# Gripping an oily sheet and its neighbouring loop

How does a protein hold a surface that is partly oily and partly polar? This site, on the host cell division inhibitor Icd-like protein from Enterobacterales, posed that problem. Its strands were rich in leucine and valine, while an adjoining loop offered proline, histidine and backbone groups able to form hydrogen bonds.

The target: MSNITTAPQRFTFLFLAVVRANPQAHPHREQITAISEREARSLLAGRFVLVFAGRLPVLGEIHA

The starting binder, a nanobody numbered sequentially along its chain: QVQLVESGGGLVQAEGSLRLSCLVSGDALSFAFMGWYRQAPGKQREFVARILGDSNIAYADSVRGRFTISKDNSKKTLYLQMGSLQPEDTAVYYCRLFDLGDYWGQGTQVTVSS

A model of the two together, with the target as the first chain:
């Protein structure tokens, strides 16, 4: 039950995205779980141009 | 309810200029993607220009160098400055806002005569 060595709080990041290879592509949404926006972007930015659209904490990581 | 209302269309001679505006009303979550599309009679709607975030801009090749997209988030308004207009630019121009919803305006007619 003690998690003093657990990873930091993670968030589900939501981005609005356009495929990088096609600047005229329709926008869509991308979602990824990470500890920071920087990490989330590093996982997706190779494929997409991204705009941050929000984050929510991952609720299941801290159960009561 | 989010609504987009385009204005500024009309009849203009070739080589002329127009500025289109798109006012966003209602409770839009953000202005993360805003863009302009157009549809000429008998053709599919085509991409013209978009802003992703505040500064990532793209244009269709057919309008690059002649059209300029911009926005003012405080006024909830997207703009398209159209210069060096040609008859092939004749179309209904649509504004689009994409955030968690996907919203389109009713369109404004642009007609370019020789």
């Amino acid at each position: 039950m003690s998690n003093i060595t657990t990873a930091p709080q993670r968030f589900t990041f939501l981005f609005l995205a356009v495929v990088r290879a096609n600047p005229q592509a329709h926008p869509h949404r991308e979602q990824i779980t990470a500890i920071s926006e920087r990490e989330a972007r590093s996982l997706l930015a190779g494929r997409f141009v991204l705009v941050f659209a929000g984050r929510l904490p991952v609720l299941g990581e801290i159960h009561a | 309810q989010v609504q987009l209302v385009e204005s500024g269309g009309g009849l203009v001679q070739a080589e002329g200029s127009l500025r289109l505006s798109c006012l966003v009303s209602g409770d839009a979550l953000s202005f993360a993607f805003m863009g302009w599309y157009r549809q000429a009679p008998g053709k599919q709607r085509e991409f013209v220009a978009r802003i992703l975030g505040d500064s990532n801009i793209a244009y269709a090749d057919s309008v690059r160098g002649r059209f300029t997209i911009s926005k003012d988030n405080s006024k909830k308004t997207l703009y398209l400055q159209m210069g060096s207009l040609q008859p092939e630019d004749t179309a209904v121009y649509y504004c689009r806002l994409f955030d968690l919803g996907d919203y389109w305006g009713q369109g404004t007619q642009v007609t370019v005569s020789s």

All structures and binding effects here were computed, not measured. Each mutant was built on the best design so far and compared with it.

## F to R at position 33, D to A at 99, L to W at 100, G to L at 101

In CDR1, F33 lay against target V18 and P27. In CDR3, D99 and L100 made backbone hydrogen bonds to target R29, which G101 grazed, and L100 also touched target L14. The mutant was predicted to associate far less readily. It had no reliable pose. A charge against oily residues was one possible cause among several.

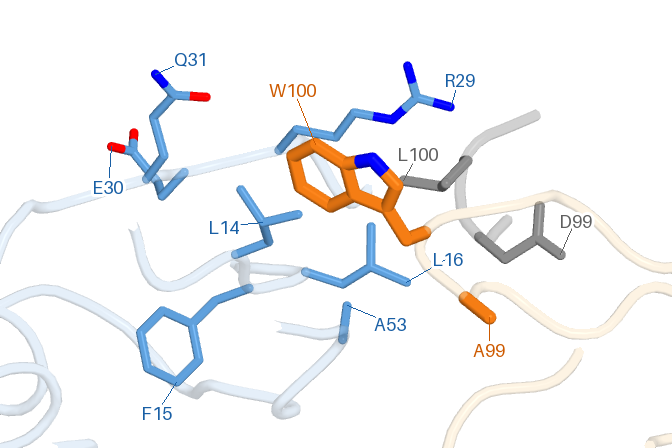
Changes at 99 and 100 near target L14, L16 and R29, with old side chains gray, new ones orange and the target blue. Dashes in these pictures mark polar contacts in a single prediction; the text follows the consensus of the predictions, so the two can differ.

## A to L at position 32, L to F at 52, F to L at 98, L to Q at 100

A32 touched target L16 and V51, and L52, in CDR2, touched target V18, V49 and V51. F98 spanned target L16, P27, H28 and R29, while L100 met target L14 and R29. These changes were expected to lower affinity sharply. No clear placement emerged, perhaps because so much packing was reshaped at once.

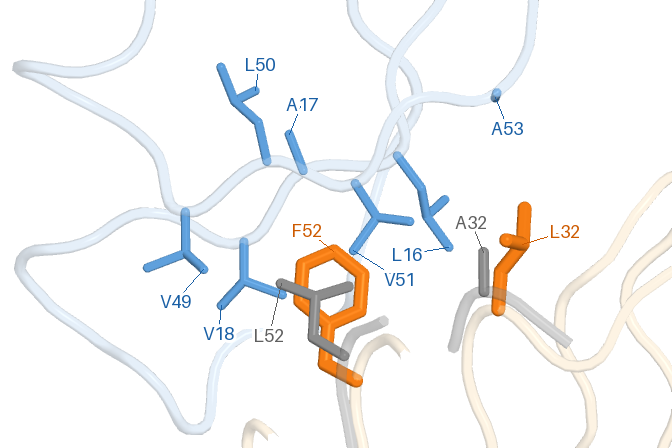
Changes at 32 and 52 near target L16, V18, V49 and V51.

## R to I at position 50, A to H at 58, R to L at 96, D to L at 99

R50 hydrogen-bonded to the backbone of target P23, where A58 also rested. R96 bonded to target H26 and touched P27, and D99 bonded to target R29. The predicted outcome was a large loss of affinity. The pose became uncertain, possibly because isoleucine and leucine cannot supply arginine's side-chain hydrogen bonds.

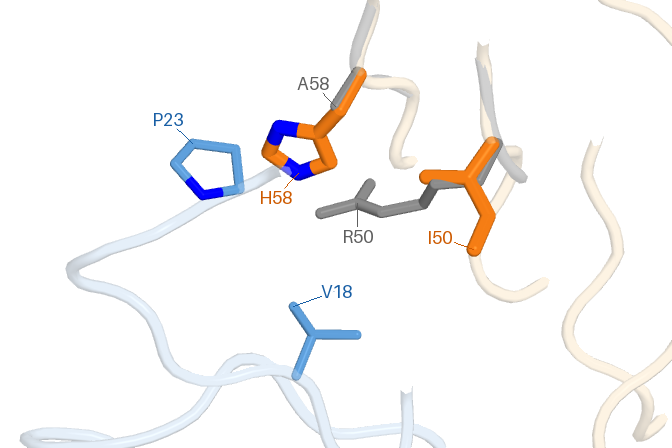
Changes at 50 and 58 near target V18 and P23, overlaid on the earlier pose.

## R to F at position 50, L to I at 52

R50 held the target's P23 backbone, and L52 covered its valines. Of the two designs, the starting one was predicted to bind far better. The mutant could not be placed reliably. The missing hydrogen-bond donor or isoleucine's different branching might have been responsible.

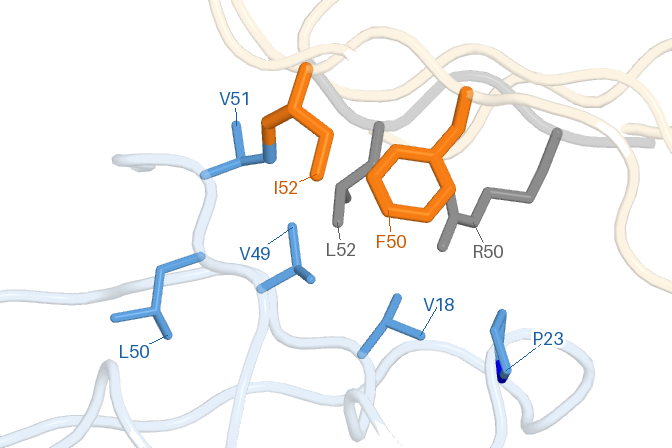
Changes at 50 and 52 near target V18, P23, V49 and V51.

## F to H at position 33, R to A at 96

Both old residues touched target P27, with F33 also reaching target V18 and R96 bonding to target H26. The modelled complex seemed far more loosely bound. Its geometry was unresolved, plausibly because both changes weakened the hold around that proline.

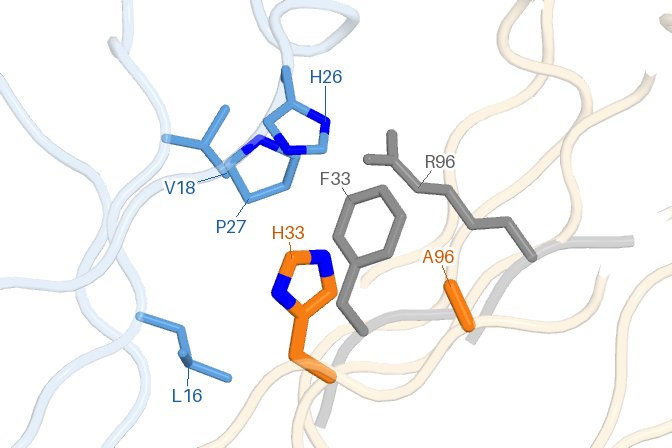
Changes at 33 and 96 near target V18, H26 and P27.

## A to R at position 32, F to E at 33

These CDR1 neighbours covered target L16, V18, P27 and V51. The mutant was predicted to associate much less readily. No dependable pose remained. Burying charges against hydrocarbon strips away their water, a likely penalty here.

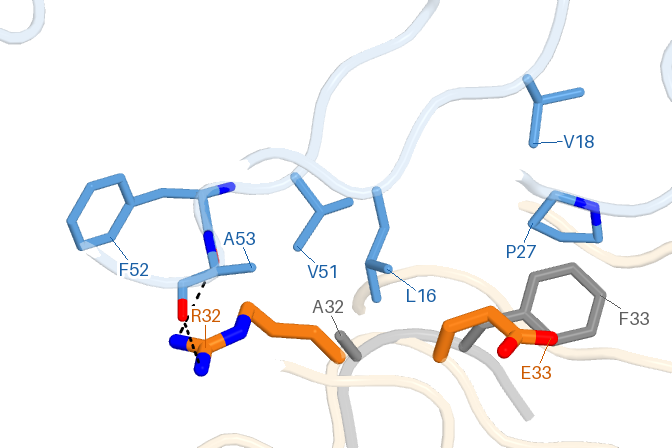
Changes at 32 and 33 near target L16, V18, P27 and V51.

## L to F at position 52, R to T at 96

L52 rested on the target's valines, and R96 engaged its H26 and P27. The changes were expected to reduce affinity greatly. The pose was again doubtful. Threonine was probably too short to replace arginine, though phenylalanine's share was unknown.

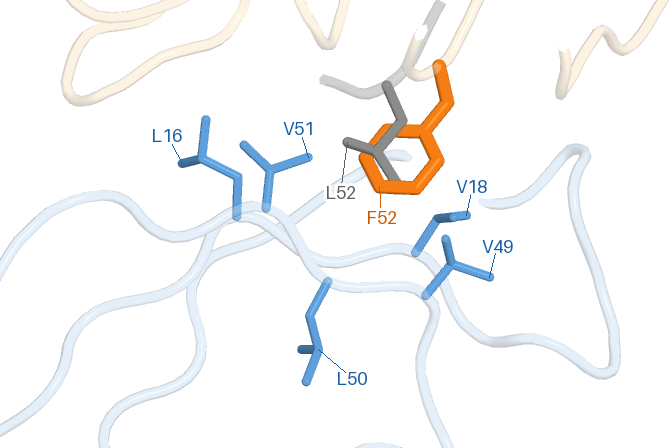
The change at 52 near target V18, V49 and V51.

## F to Q at position 31, A to S at 58, D to N at 99, G to N at 101

F31 had no steady contact, and A58 rested on target P23. D99 bonded to target R29, which G101 brushed. The prediction was a gain of affinity, and this became the best design so far.

Q31 now packed against target V51. S58 only grazed target P23, N99 grazed target L16 and R29, and N101 made no lasting contact. Elsewhere, A32 left target V51, L52 left target V18, and R50 lost its bond to target P23. The contacts did not explain the gain.

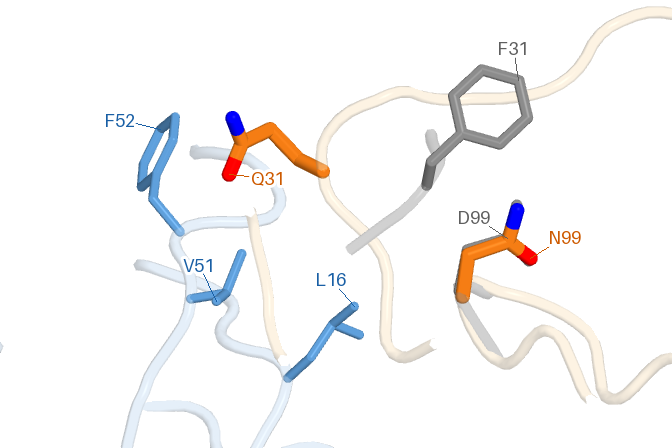
Changes at 31 and 99 near target L16, V51 and F52.

## S to A at position 58, Y to E at 59, R to L at 96, F to D at 98

S58 and Y59 brushed target P23 and Q24, respectively, while R96 and F98 gripped the target from H26 to R29. Of the two, the best design so far was the much stronger predicted binder. The mutant had no settled pose. Aspartate probably made a poor substitute for a ring against target L16 and P27.

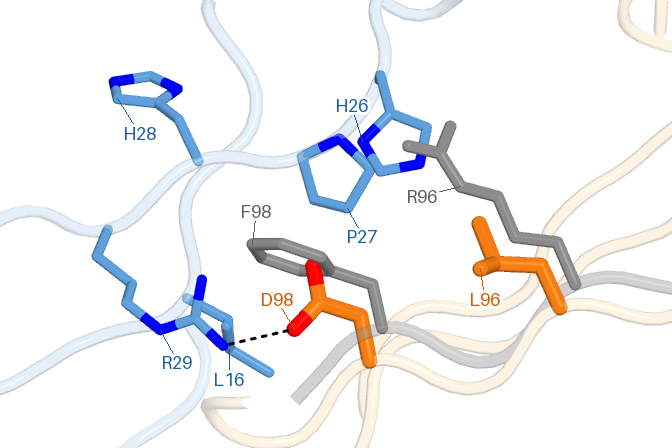
Changes at 96 and 98 near target L16, H26, P27, H28 and R29.

## A to T at position 28, L to W at 52

A28, in CDR1, made no steady contact, and L52 touched target V49 and V51. The modelled complex seemed more tightly bound, so both changes were kept.

T28 stayed clear of the target, and W52 covered the same valines. F33 gained target L16, A17 and V49, while binder N56 lost target V49. The broad indole may have improved the packing around it, although it was never tested alone.

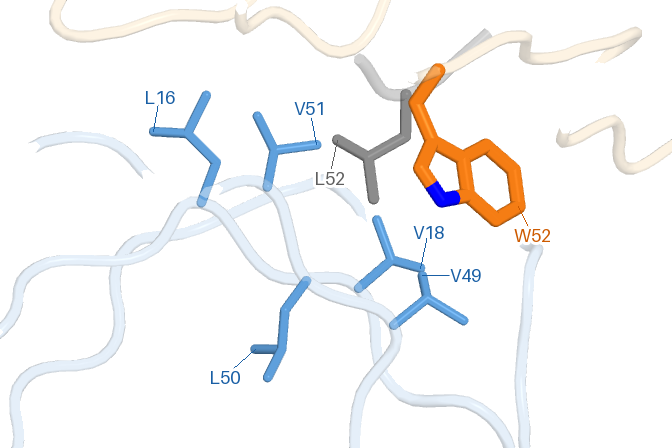
The change at 52 near target V18, V49 and V51.

## F to S at position 98, N to R at 99, L to N at 100, N to F at 101

F98 packed against target L16, P27 and H28, and L100 touched target L14 and bonded to R29. Both asparagines made only glancing contacts. The mutant was predicted to associate far less readily. It could not be positioned with confidence, perhaps because small polar groups had replaced CDR3's oily contacts.

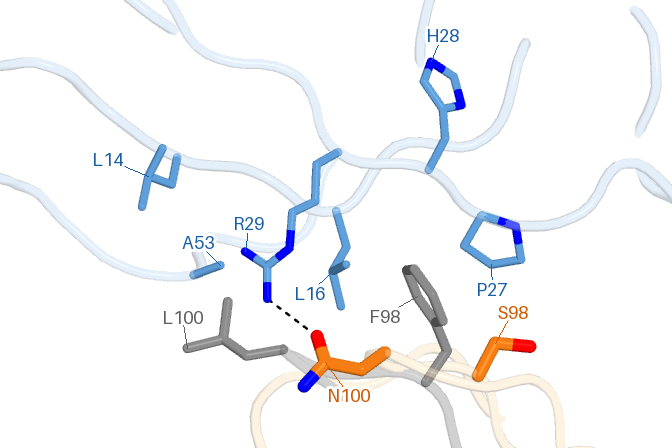
Changes at 98 and 100 near target L14, L16, P27 and R29.

## R to F at position 50, W to Y at 52, R to L at 96, F to T at 98

By now R50 touched target V18 and bonded to the backbone of target P23 and A25. W52 covered target V49 and V51, R96 held target H26 and P27, and F98 met target L16, P27 and H28. Affinity was expected to fall steeply. No trustworthy pose was found, and with both arginines and two large rings replaced, no single cause stood out.

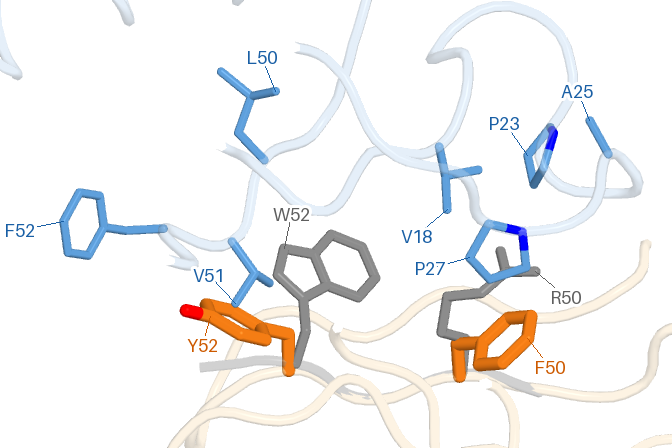
Changes at 50 and 52 near target V18, P23, A25 and V51, overlaid on the earlier pose.

## N to T at position 99

N99 barely reached target L16 and R29. The predicted outcome was essentially unchanged affinity, and N99 stayed. T99 merely brushed target L16, suggesting that neither side chain contributed much.

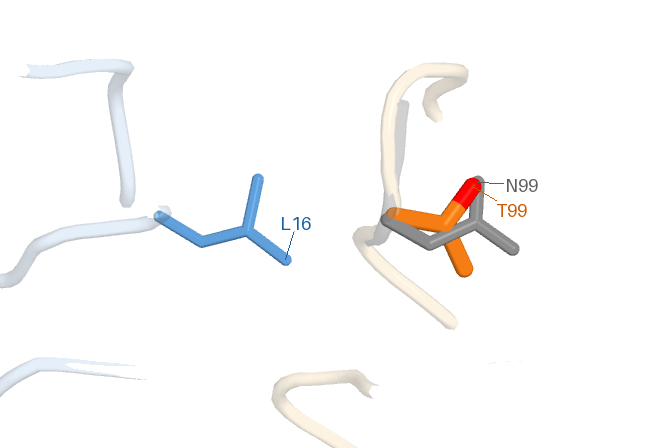
The change at 99 beside target L16.

## F to W at position 98, L to F at 100

F98 sat against target L16, P27 and H28, with L100 at target L14 and R29. Of the two, the best design so far was predicted to bind far better. The mutant's placement was unclear. Both replacements were oily but bulkier, so crowding was a plausible reason.

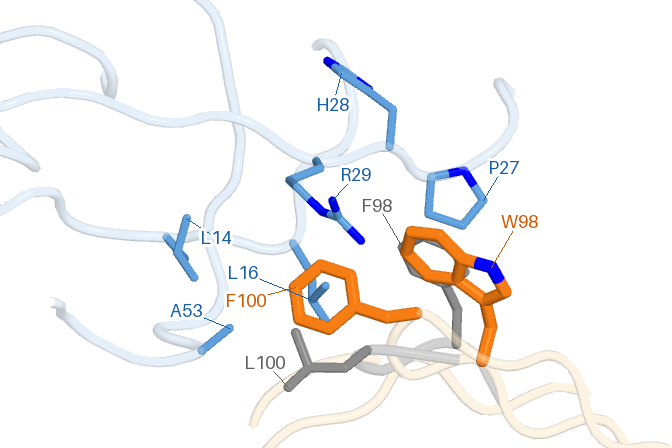
Changes at 98 and 100 near target L14, L16, P27 and H28.

## M to V at position 34

M34, in CDR1, had no steady contact with the target. With valine, the modelled complex seemed more tightly bound, and the change was carried forward. V34 made no steady contact either, so any benefit was presumably indirect, perhaps through support for neighbouring F33.

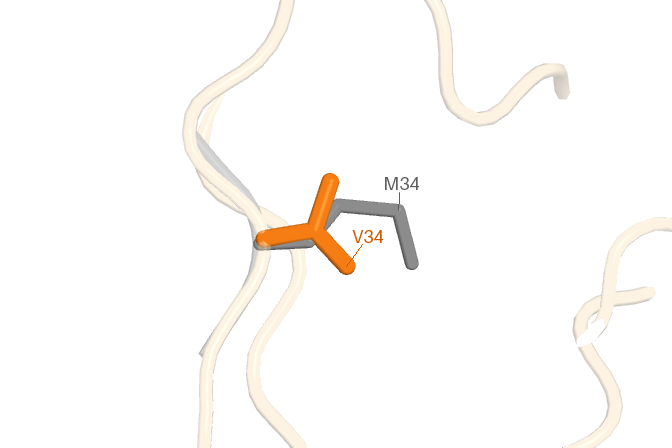
The change at 34, with no target residue close enough to draw.

## F to V at position 33, W to E at 52

F33 now spread over target L16, A17, V18, P27, V49 and V51, sharing the last two with W52. The mutant was predicted to associate far less readily. V33 reached only target L16 and P27, and E52 lay against target V18 and V49. Lost coverage and a carboxylate on an oily surface probably both hurt.

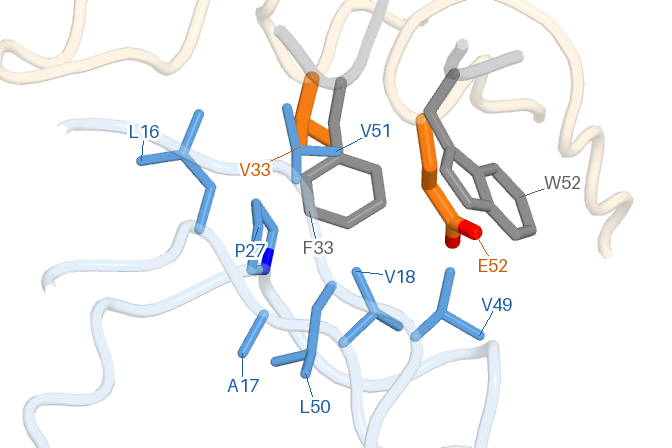
Changes at 33 and 52 near target L16, V18, P27, V49 and V51.

## What this target wanted

The best design overall combined T28, Q31, V34, W52, S58, N99 and N101. It had a confidently modelled interface and was predicted to bind far better than the starting design.

Its sequence: QVQLVESGGGLVQAEGSLRLSCLVSGDTLSQAFVGWYRQAPGKQREFVARIWGDSNISYADSVRGRFTISKDNSKKTLYLQMGSLQPEDTAVYYCRLFNLNDYWGQGTQVTVSS

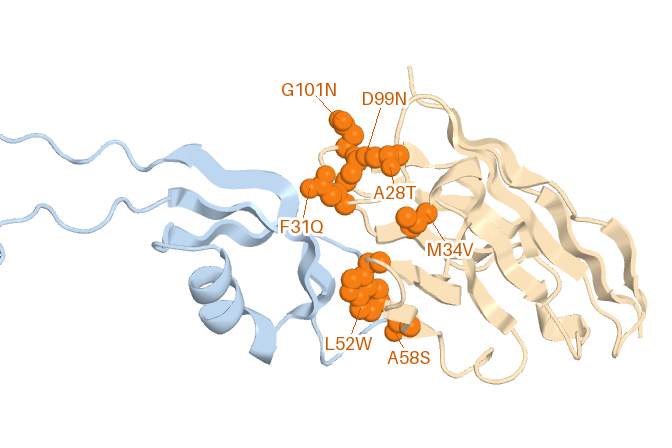
The final complex, with the target pale blue, the binder pale orange and the changed side chains as orange spheres.

The predictions favored broad, oily rings over the target's strands: F33 across the central patch, W52 on target V49 and V51, and F98 against target L16, P27 and H28. At the target's loop they favored long hydrogen-bond donors, with R50 reaching the P23 and A25 backbone and R96 reaching H26. Framework F47 packed against target P23 and Q24, and L100 kept a backbone bond to target R29. Away from the contacts, valine was preferred to methionine at 34.

The predictions argued against putting charges on the oily patch, shrinking those rings, replacing either arginine, or enlarging 98 and 100 together. Because these changes came in groups, the warnings were firmer for the combinations than for any single position.